The target is a RatA family toxin from a gammaproteobacterial type II toxin-antitoxin system, or possibly one domain of it. The site is an exposed beta-strand edge, flanked by a helix on one side and neighbouring strands on the other.

Target sequence: MTHIQRSALLPYPAQRLFDLVNRVERYPEFLPWCAKAEILSETDTQMRARLTVAKAGLTQSFTTNNTLVPGQRIELRLEDGPFSDLHGVWEFKALGENACKISLDLHFSYAGPVVKATLGPLFNQAANNMVEAFCQRAKELYGNG

Starting minibinder, 63 residues: SPYDRIMILVYGDGDVERLPRNKNVRLWYEVLPDGEIDYDTPFRSDEEVEEEFLRVQAEKAAQ

The two are predicted to dock like this:
């Protein structure tokens, strides 16, 4: 089981960062590993998303069923994909009106050794770089106002 | 790994700091000649880092 823990302190409101992370359909704009992102269904408290990951001729999709606490938390649970397990939590802790701590706590294992050998480097890199990618996106979108 | 947690601090003026966050994060660490880490430096909690972030952010905004 791989376990990734990352956090960041950013000078933006918690709700804004929650919305940034929850706007999954925009992931292909700034995540180089993400070729496609689809919201399959969404309410205020639930969202199903399918991500298509592509690099160097490899393509694979996975689907998560996410539980939402608006402005505070996104719980990730694997619905379908090349993992034997995947679950995690995004947390958004307000540190003031214009500051937030974002955190990602992610656990996953591959469905088998072939999947691990072929997709492992891609998924491990994506997971390790995820929080920093959102920091960079937030600076791009919000850094001058 | 003792360094599998990383905290990234992004300030409003564009400055970025990266802090390894684990049980024994030492902001004043010296790496010993053999590559071992000196663990005598006091540990700072996440809350202490968050408070310092807000203080530094306020100072930068006042410049």
């Amino acid at each position: 089981m791989t376990h990734i823990q990352r956090s960041a302190l950013l000078p933006y409101p918690a709700q804004r960062l929650f919305d940034l992370v929850n706007r999954v359909e925009r992931y292909p704009e700034f995540l180089p590993w993400c070729a496609k992102a689809e919201i399959l269904s969404e309410t205020d408290t639930q969202m199903r998303a399918r991500l298509t990951v592509a690099k160097a001729g490899l393509t694979q999709s996975f689907t998560t069923n996410n539980t939402l606490v608006p402005g505070q938390r996104i719980e990730l649970r694997l619905e379908d994909g090349p993992f034997s397990d995947l679950h995690g939590v995004w947390e958004f802790k307000a540190l003031g009106e214009n500051a937030c701590k974002i955190s990602l706590d992610l656990h996953f294992s591959y469905a088998g050794p072939v999947v691990k050998a072929t997709l492992g480097p891609l998924f491990n890199q994506a997971a390790n770089n995820m929080v920093e990618a959102f920091c960079q996106r937030a600076k791009e979108l919000y850094g001058n106002g | 790994s003792p360094y599998d947690r990383i905290m990234i601090l992004v300030y409003g003026d564009g400055d970025v700091e990266r802090l390894p966050r684990n049980k024994n994060v030492r902001l004043w660490y010296e790496v010993l000649p053999d590559g071992e880490i000196d663990y005598d430096t006091p540990f700072r909690s996440d809350e202490e880092v968050e408070e310092e972030f807000l203080r530094v952010q306020a100072e930068k905004a006042a410049q």

Every structure and binding outcome here is a computational prediction, and nothing has been measured.

The binder's first strand pairs with the target's edge, with binder I6, I8 and V10 making backbone hydrogen bonds to target S7 and L9. Its second strand reaches E132 and K139 on the target helix, while its own helix covers target L9, L10 and L95. Each variant is built on the current lead, initially this design, and compared with it. All changes are in the binder.

The first variant is Y11->I + R18->Y + E50->K. Y11 grazes target P11, R18 forms a salt bridge with target E132, and E50 lies against target L9 and L95 while pairing with K93 and K101. For this binder, the combination is predicted to hinder binding severely. No reliable pose emerges. Removing both residues' salt bridges and putting a lysine beside two target lysines could explain that, though the changes can't be separated.

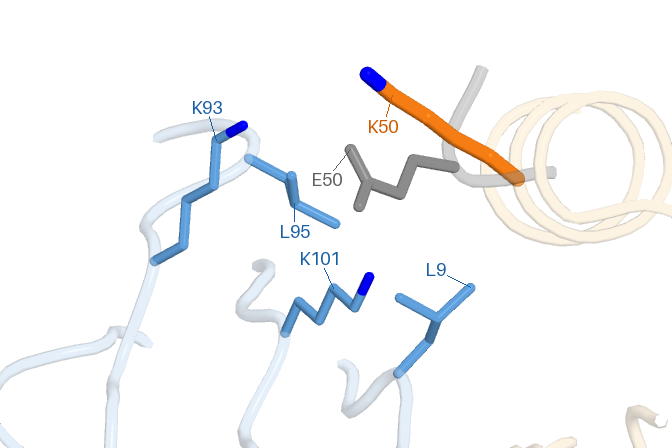
E50->K near target L9, K93, L95 and K101, with the old side chain gray, the new one orange and target residues blue. Here and below, any dashes link polar atoms that lie close in one sampled model; only those that persist from model to model count as bonds in the text.

Next is I6->W + Y11->M + V16->Y. I6 rests on target R6 and hydrogen-bonds to S7, Y11 brushes P11, and V16 leans on K139. Under these changes, the interface is expected to become much weaker. The model cannot place the binder with confidence, perhaps because two large aromatics crowd the strands.

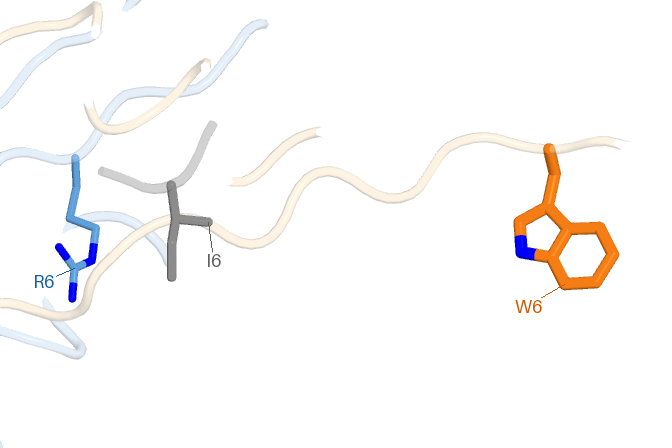
I6->W beside target R6.

In L9->Q + D46->M + V49->G, the old binder L9 sits against target L9, D46 pairs with target K101, and V49 just reaches target L9. Predicted affinity stays about the same, so the lead is unchanged. The pose is different, however: Q9 contacts target S7 and hydrogen-bonds to its backbone, while M46 and G49 have no stable partner. The tie therefore says little about what the original pose needs.

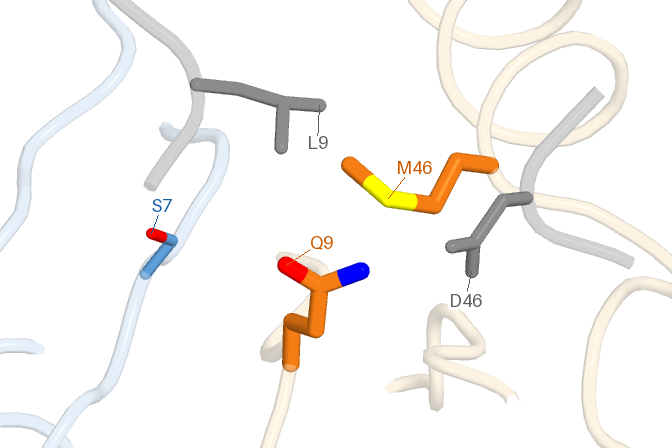
L9->Q + D46->M, with target S7.

V49->I + Q57->E alters two helix residues that lightly touch target L9 and P11, respectively. This variant is predicted to bind more strongly, and it becomes the current lead. Both contacts remain marginal, so they don't explain the gain.

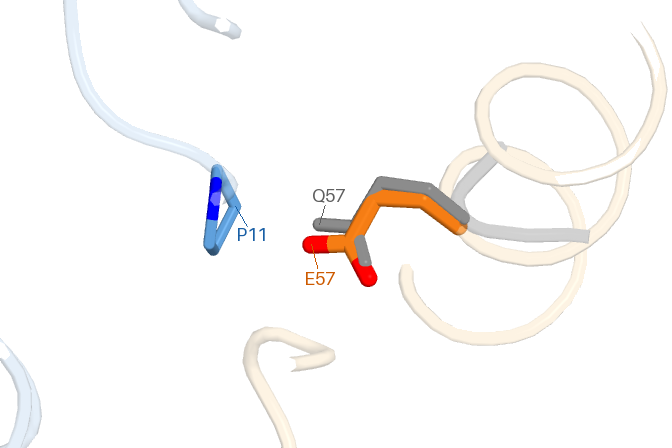
Q57->E next to target P11.

E17->Q changes a second-strand residue with no steady target contact. For this binder, the change is predicted to help binding greatly, and it is carried forward. Q17 has no partner either, but binder M7 gains contact with target S7, and E50 loses its packing against target K101. The effect seems indirect, and the contacts offer no clear cause.

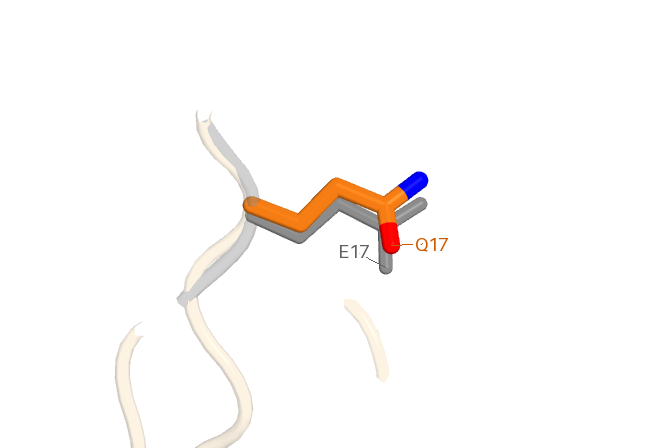
E17->Q, with no target residue close enough to draw.

F53->W enlarges the ring that covers target L9, L10 and P11. The modelled interface becomes much weaker. W53 keeps those contacts and adds target A99, and E50 packs against K101 again. But binder M7, I8 and V16 lose their contacts with target S7, C135 and K139, respectively. In this background, the bigger ring may be accommodated at the strands' expense.

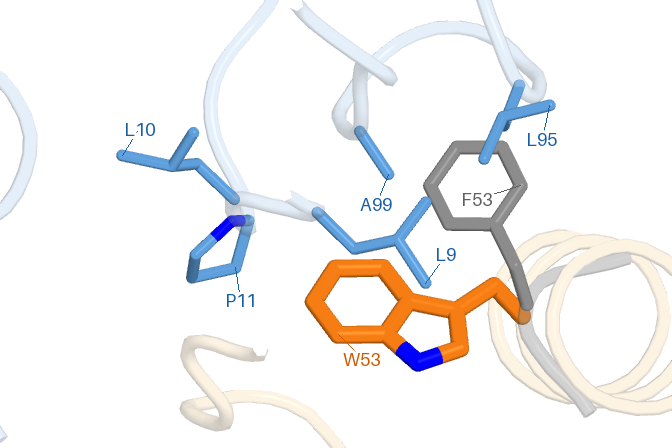
F53->W among target L9, L10, P11, L95 and A99.

R5->K + L9->W replaces first-strand residues that lie against target Q5 and L9. Predicted affinity goes down sharply, with no dependable pose. Tryptophan's bulk is the more obvious suspect, but neither change is tested alone.

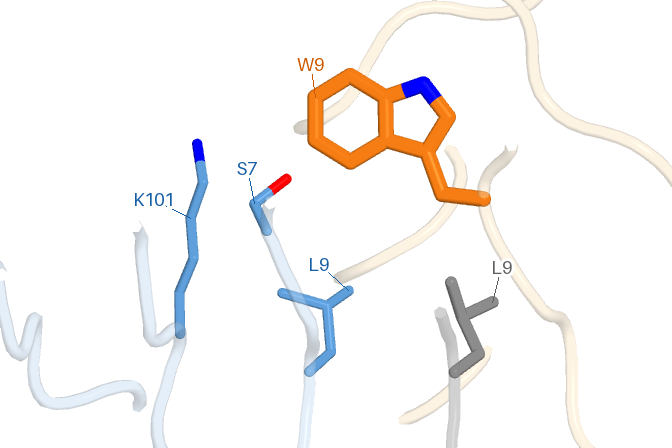
L9->W near target S7, L9 and K101.

F53->L puts an aliphatic side chain in place of the ring over target L9, L10 and P11. This variant is expected to bind far less strongly. It yields no convincing complex, which suggests that leucine covers too little of this nonpolar patch.

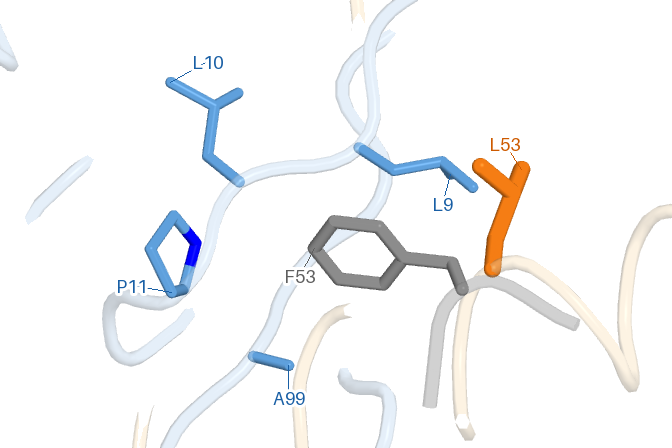
F53->L facing target L9, L10, P11 and A99.

D46->L replaces the aspartate paired with target K101. For this binder, it is predicted to hinder binding badly, and the pose becomes uncertain. Leucine cannot offset the lysine's charge. The earlier methionine variant tied without that salt bridge, but in another pose, so the bridge may matter specifically for this arrangement.

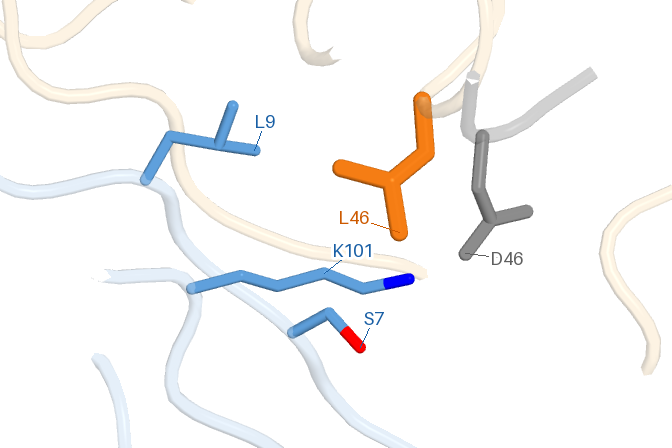
D46->L near target S7, L9 and K101.

V16->A trims the side chain resting on target K139. Under this change, the interface is expected to become much weaker. A16 has no lasting contact, the pose shifts, and binder M7 loses target S7. Valine suits beta strands better than alanine does, so it may support the binder's shape as well as touch the target.

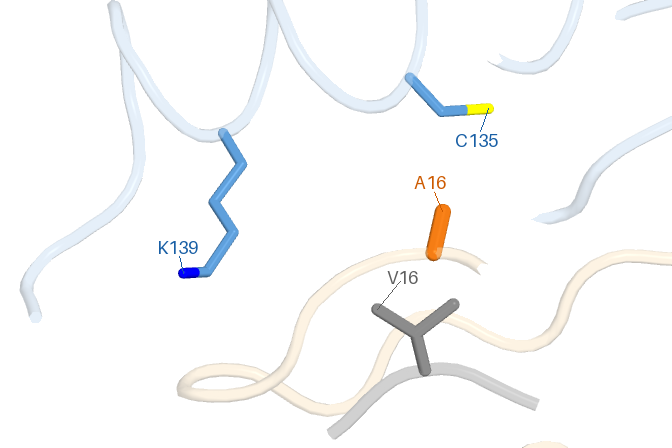
V16->A beside target C135 and K139.

F53->G + L54->N changes the helix residues covering target L9, L10 and P11, and target L95, respectively. Predicted affinity falls steeply, and no trustworthy pose remains. The pair strips away nonpolar surface, and glycine may also loosen the helix.

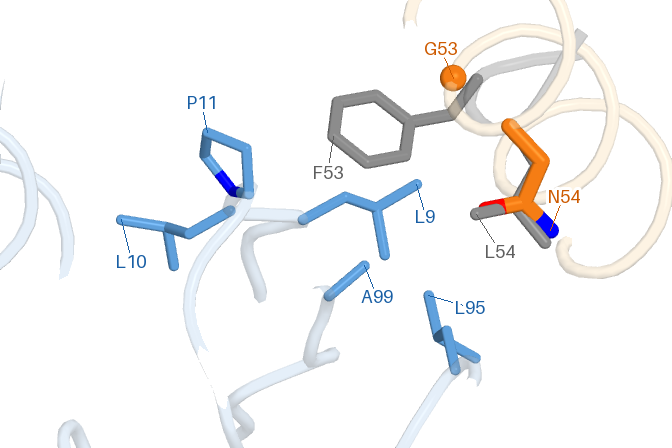
F53->G + L54->N opposite target L9, L10, P11, L95 and A99.

R18->Q swaps out the arginine paired with target E132. The variant is predicted to bind much less strongly, and the model finds no settled placement. Glutamine is shorter and uncharged, so the salt bridge is likely an important anchor. That also fits the earlier variant containing tyrosine here.

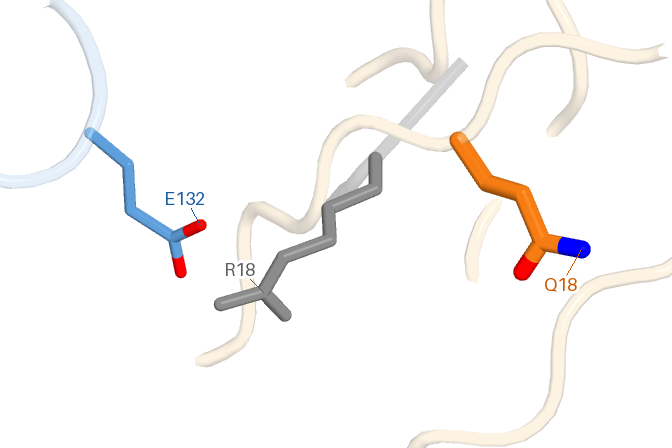
R18->Q facing target E132.

D4->L + V10->L + D46->N involves three different environments. D4 skims target Q5 and R6, and D46 pairs with K101. V10 hydrogen-bonds to the target L9 backbone and nestles among L10, P11, C135 and K139. Together, the changes are predicted to hinder binding heavily, leaving no confident pose. Either the lost charge at 46 or a poorer fit at 10 could be responsible.

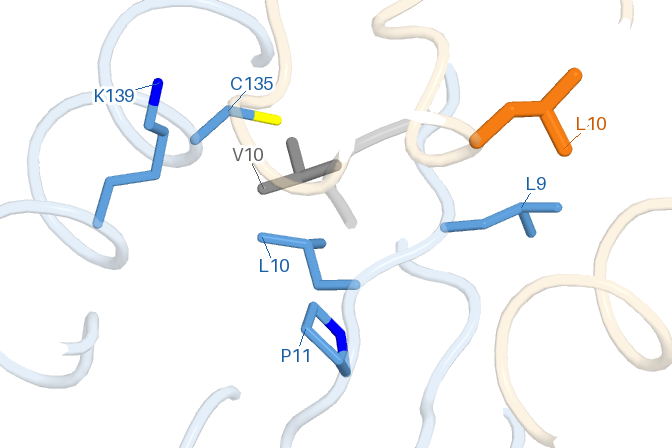
V10->L among target L9, L10, P11, C135 and K139.

In M7->H + V10->F + G14->R, the old M7 lies on target S7 and L9, V10 fills the niche just described, and G14 makes a backbone hydrogen bond to target K139. The computed interface becomes much weaker. The pose shifts, with H7 now hydrogen-bonding to the target L9 backbone and F10 and R14 out of steady contact. Binder R5, I6 and I8 each lose an interaction too, which looks like the strand slipping out of register.

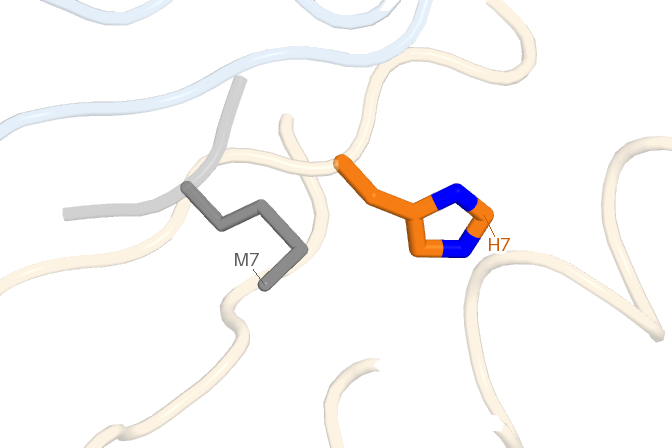
M7->H, with no target residue near enough to show.

V10->W changes only the valine among target L10, P11, C135 and K139. Predicted affinity drops a long way, and the binder has no reliable pose. Along with the leucine and phenylalanine variants, this suggests a niche with room only for a compact side chain.

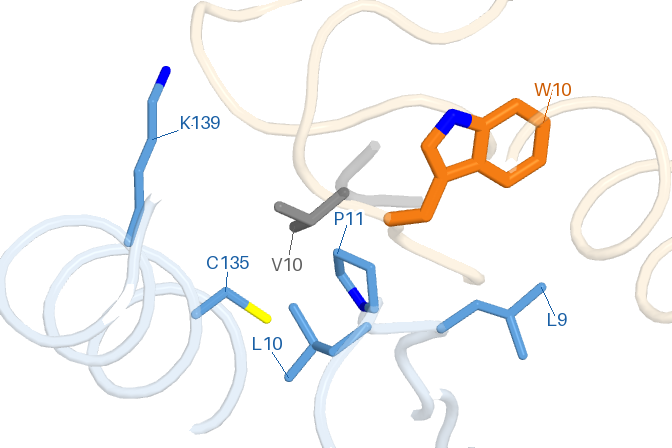
V10->W with target L9, L10, P11, C135 and K139.

Next comes P20->V + F53->W + E57->R. P20 has no steady partner, F53 covers target L9, L10 and P11, and E57 grazes P11. This variant is expected to bind more strongly, and it becomes the current lead. W53 extends its coverage to target L95 and A99, while R57 lies against P11 and hydrogen-bonds to the N98 backbone. Binder I6 gains a backbone hydrogen bond with target Q5. V20 stays out of contact, and binder V10, G14 and V16 all let go of target K139.

Since tryptophan alone was predicted to be much worse, its effect evidently depends on the accompanying changes. R57 may secure that end of the helix, or V20 may regularize the second strand, but neither is isolated.

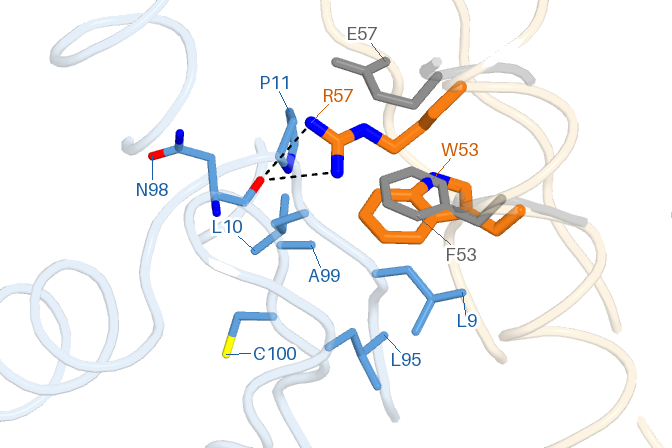
F53->W + E57->R near target L9, L10, P11, L95, N98, A99 and C100.

R5->S shortens the residue lying against target Q5. For this binder, the change is predicted to be roughly binding-neutral, and it isn't kept. Serine hydrogen-bonds to the Q5 backbone, perhaps making up for the lost packing.

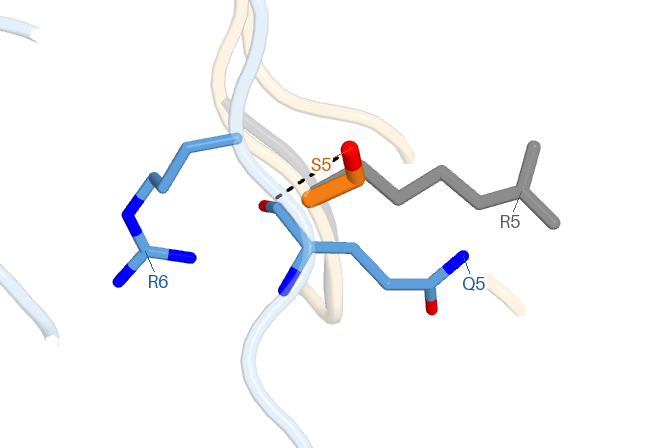
R5->S beside target Q5 and R6.

S1->D + I6->E + R57->L starts from an S1 with no steady contact. I6 rests on target R6 and hydrogen-bonds to Q5 and S7, while R57 engages P11 and N98. The modelled interface becomes neither clearly stronger nor weaker, so the lead stays. D1 remains free. E6 adds a salt bridge with target R6 but loses the Q5 hydrogen bond. L57 keeps P11 but loses N98, and binder L54 packs against target L95. These gains and losses may cancel.

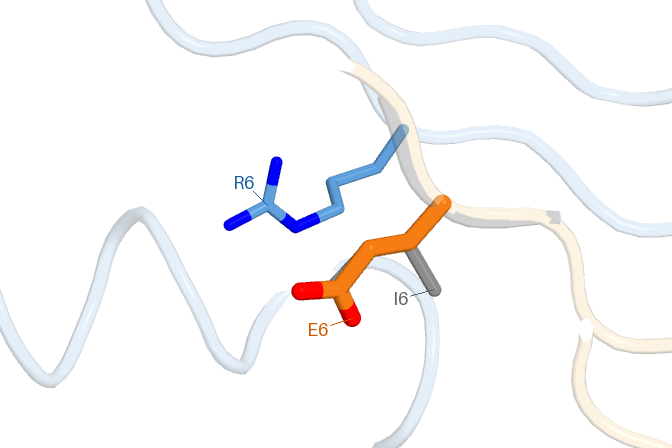
I6->E next to target R6.

The best design overall is therefore the starting binder with E17->Q + P20->V + V49->I + F53->W + Q57->R. It has a confidently modelled interface and is predicted to bind far better than the start.

Final sequence: SPYDRIMILVYGDGDVQRLVRNKNVRLWYEVLPDGEIDYDTPFRSDEEIEEEWLRVRAEKAAQ

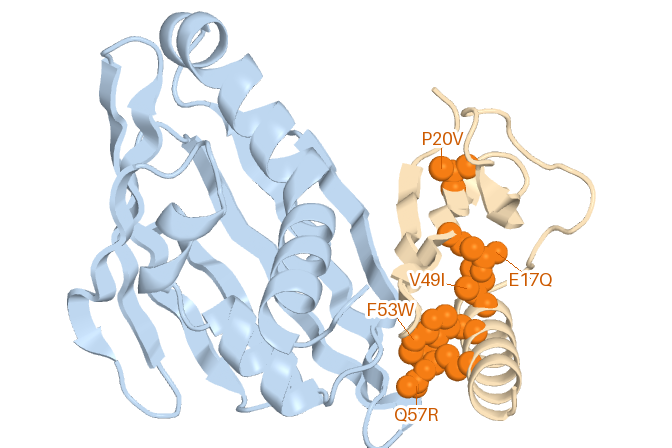
The final complex, with the target pale blue, the binder pale orange and the side chains that differ from the start as orange spheres.

For this target, the predictions favor a strand paired with the Q5 to L9 edge through binder positions 6, 8 and 10. In the final design, I8 packs against target A8, E132 and C135, and a compact valine at 10 fits among L10, P11 and C135. Positions 5 and 6 appear more tolerant of polar side chains.

They also favor complementary charges on both flanks: arginine at 18 for target E132, and acids at 46 and 50 for target K101 and K93. The nonpolar patch around target L9, L10 and P11 prefers an aromatic at 53, with tryptophan favored only alongside V20 and R57. Keep valine at 16 and glutamine at 17, even though neither holds a steady contact in the final model. Avoid enlarging position 10, shrinking 16 or 53, and removing those salt-bridging charges, and treat bulky aromatics on the pairing strand with caution.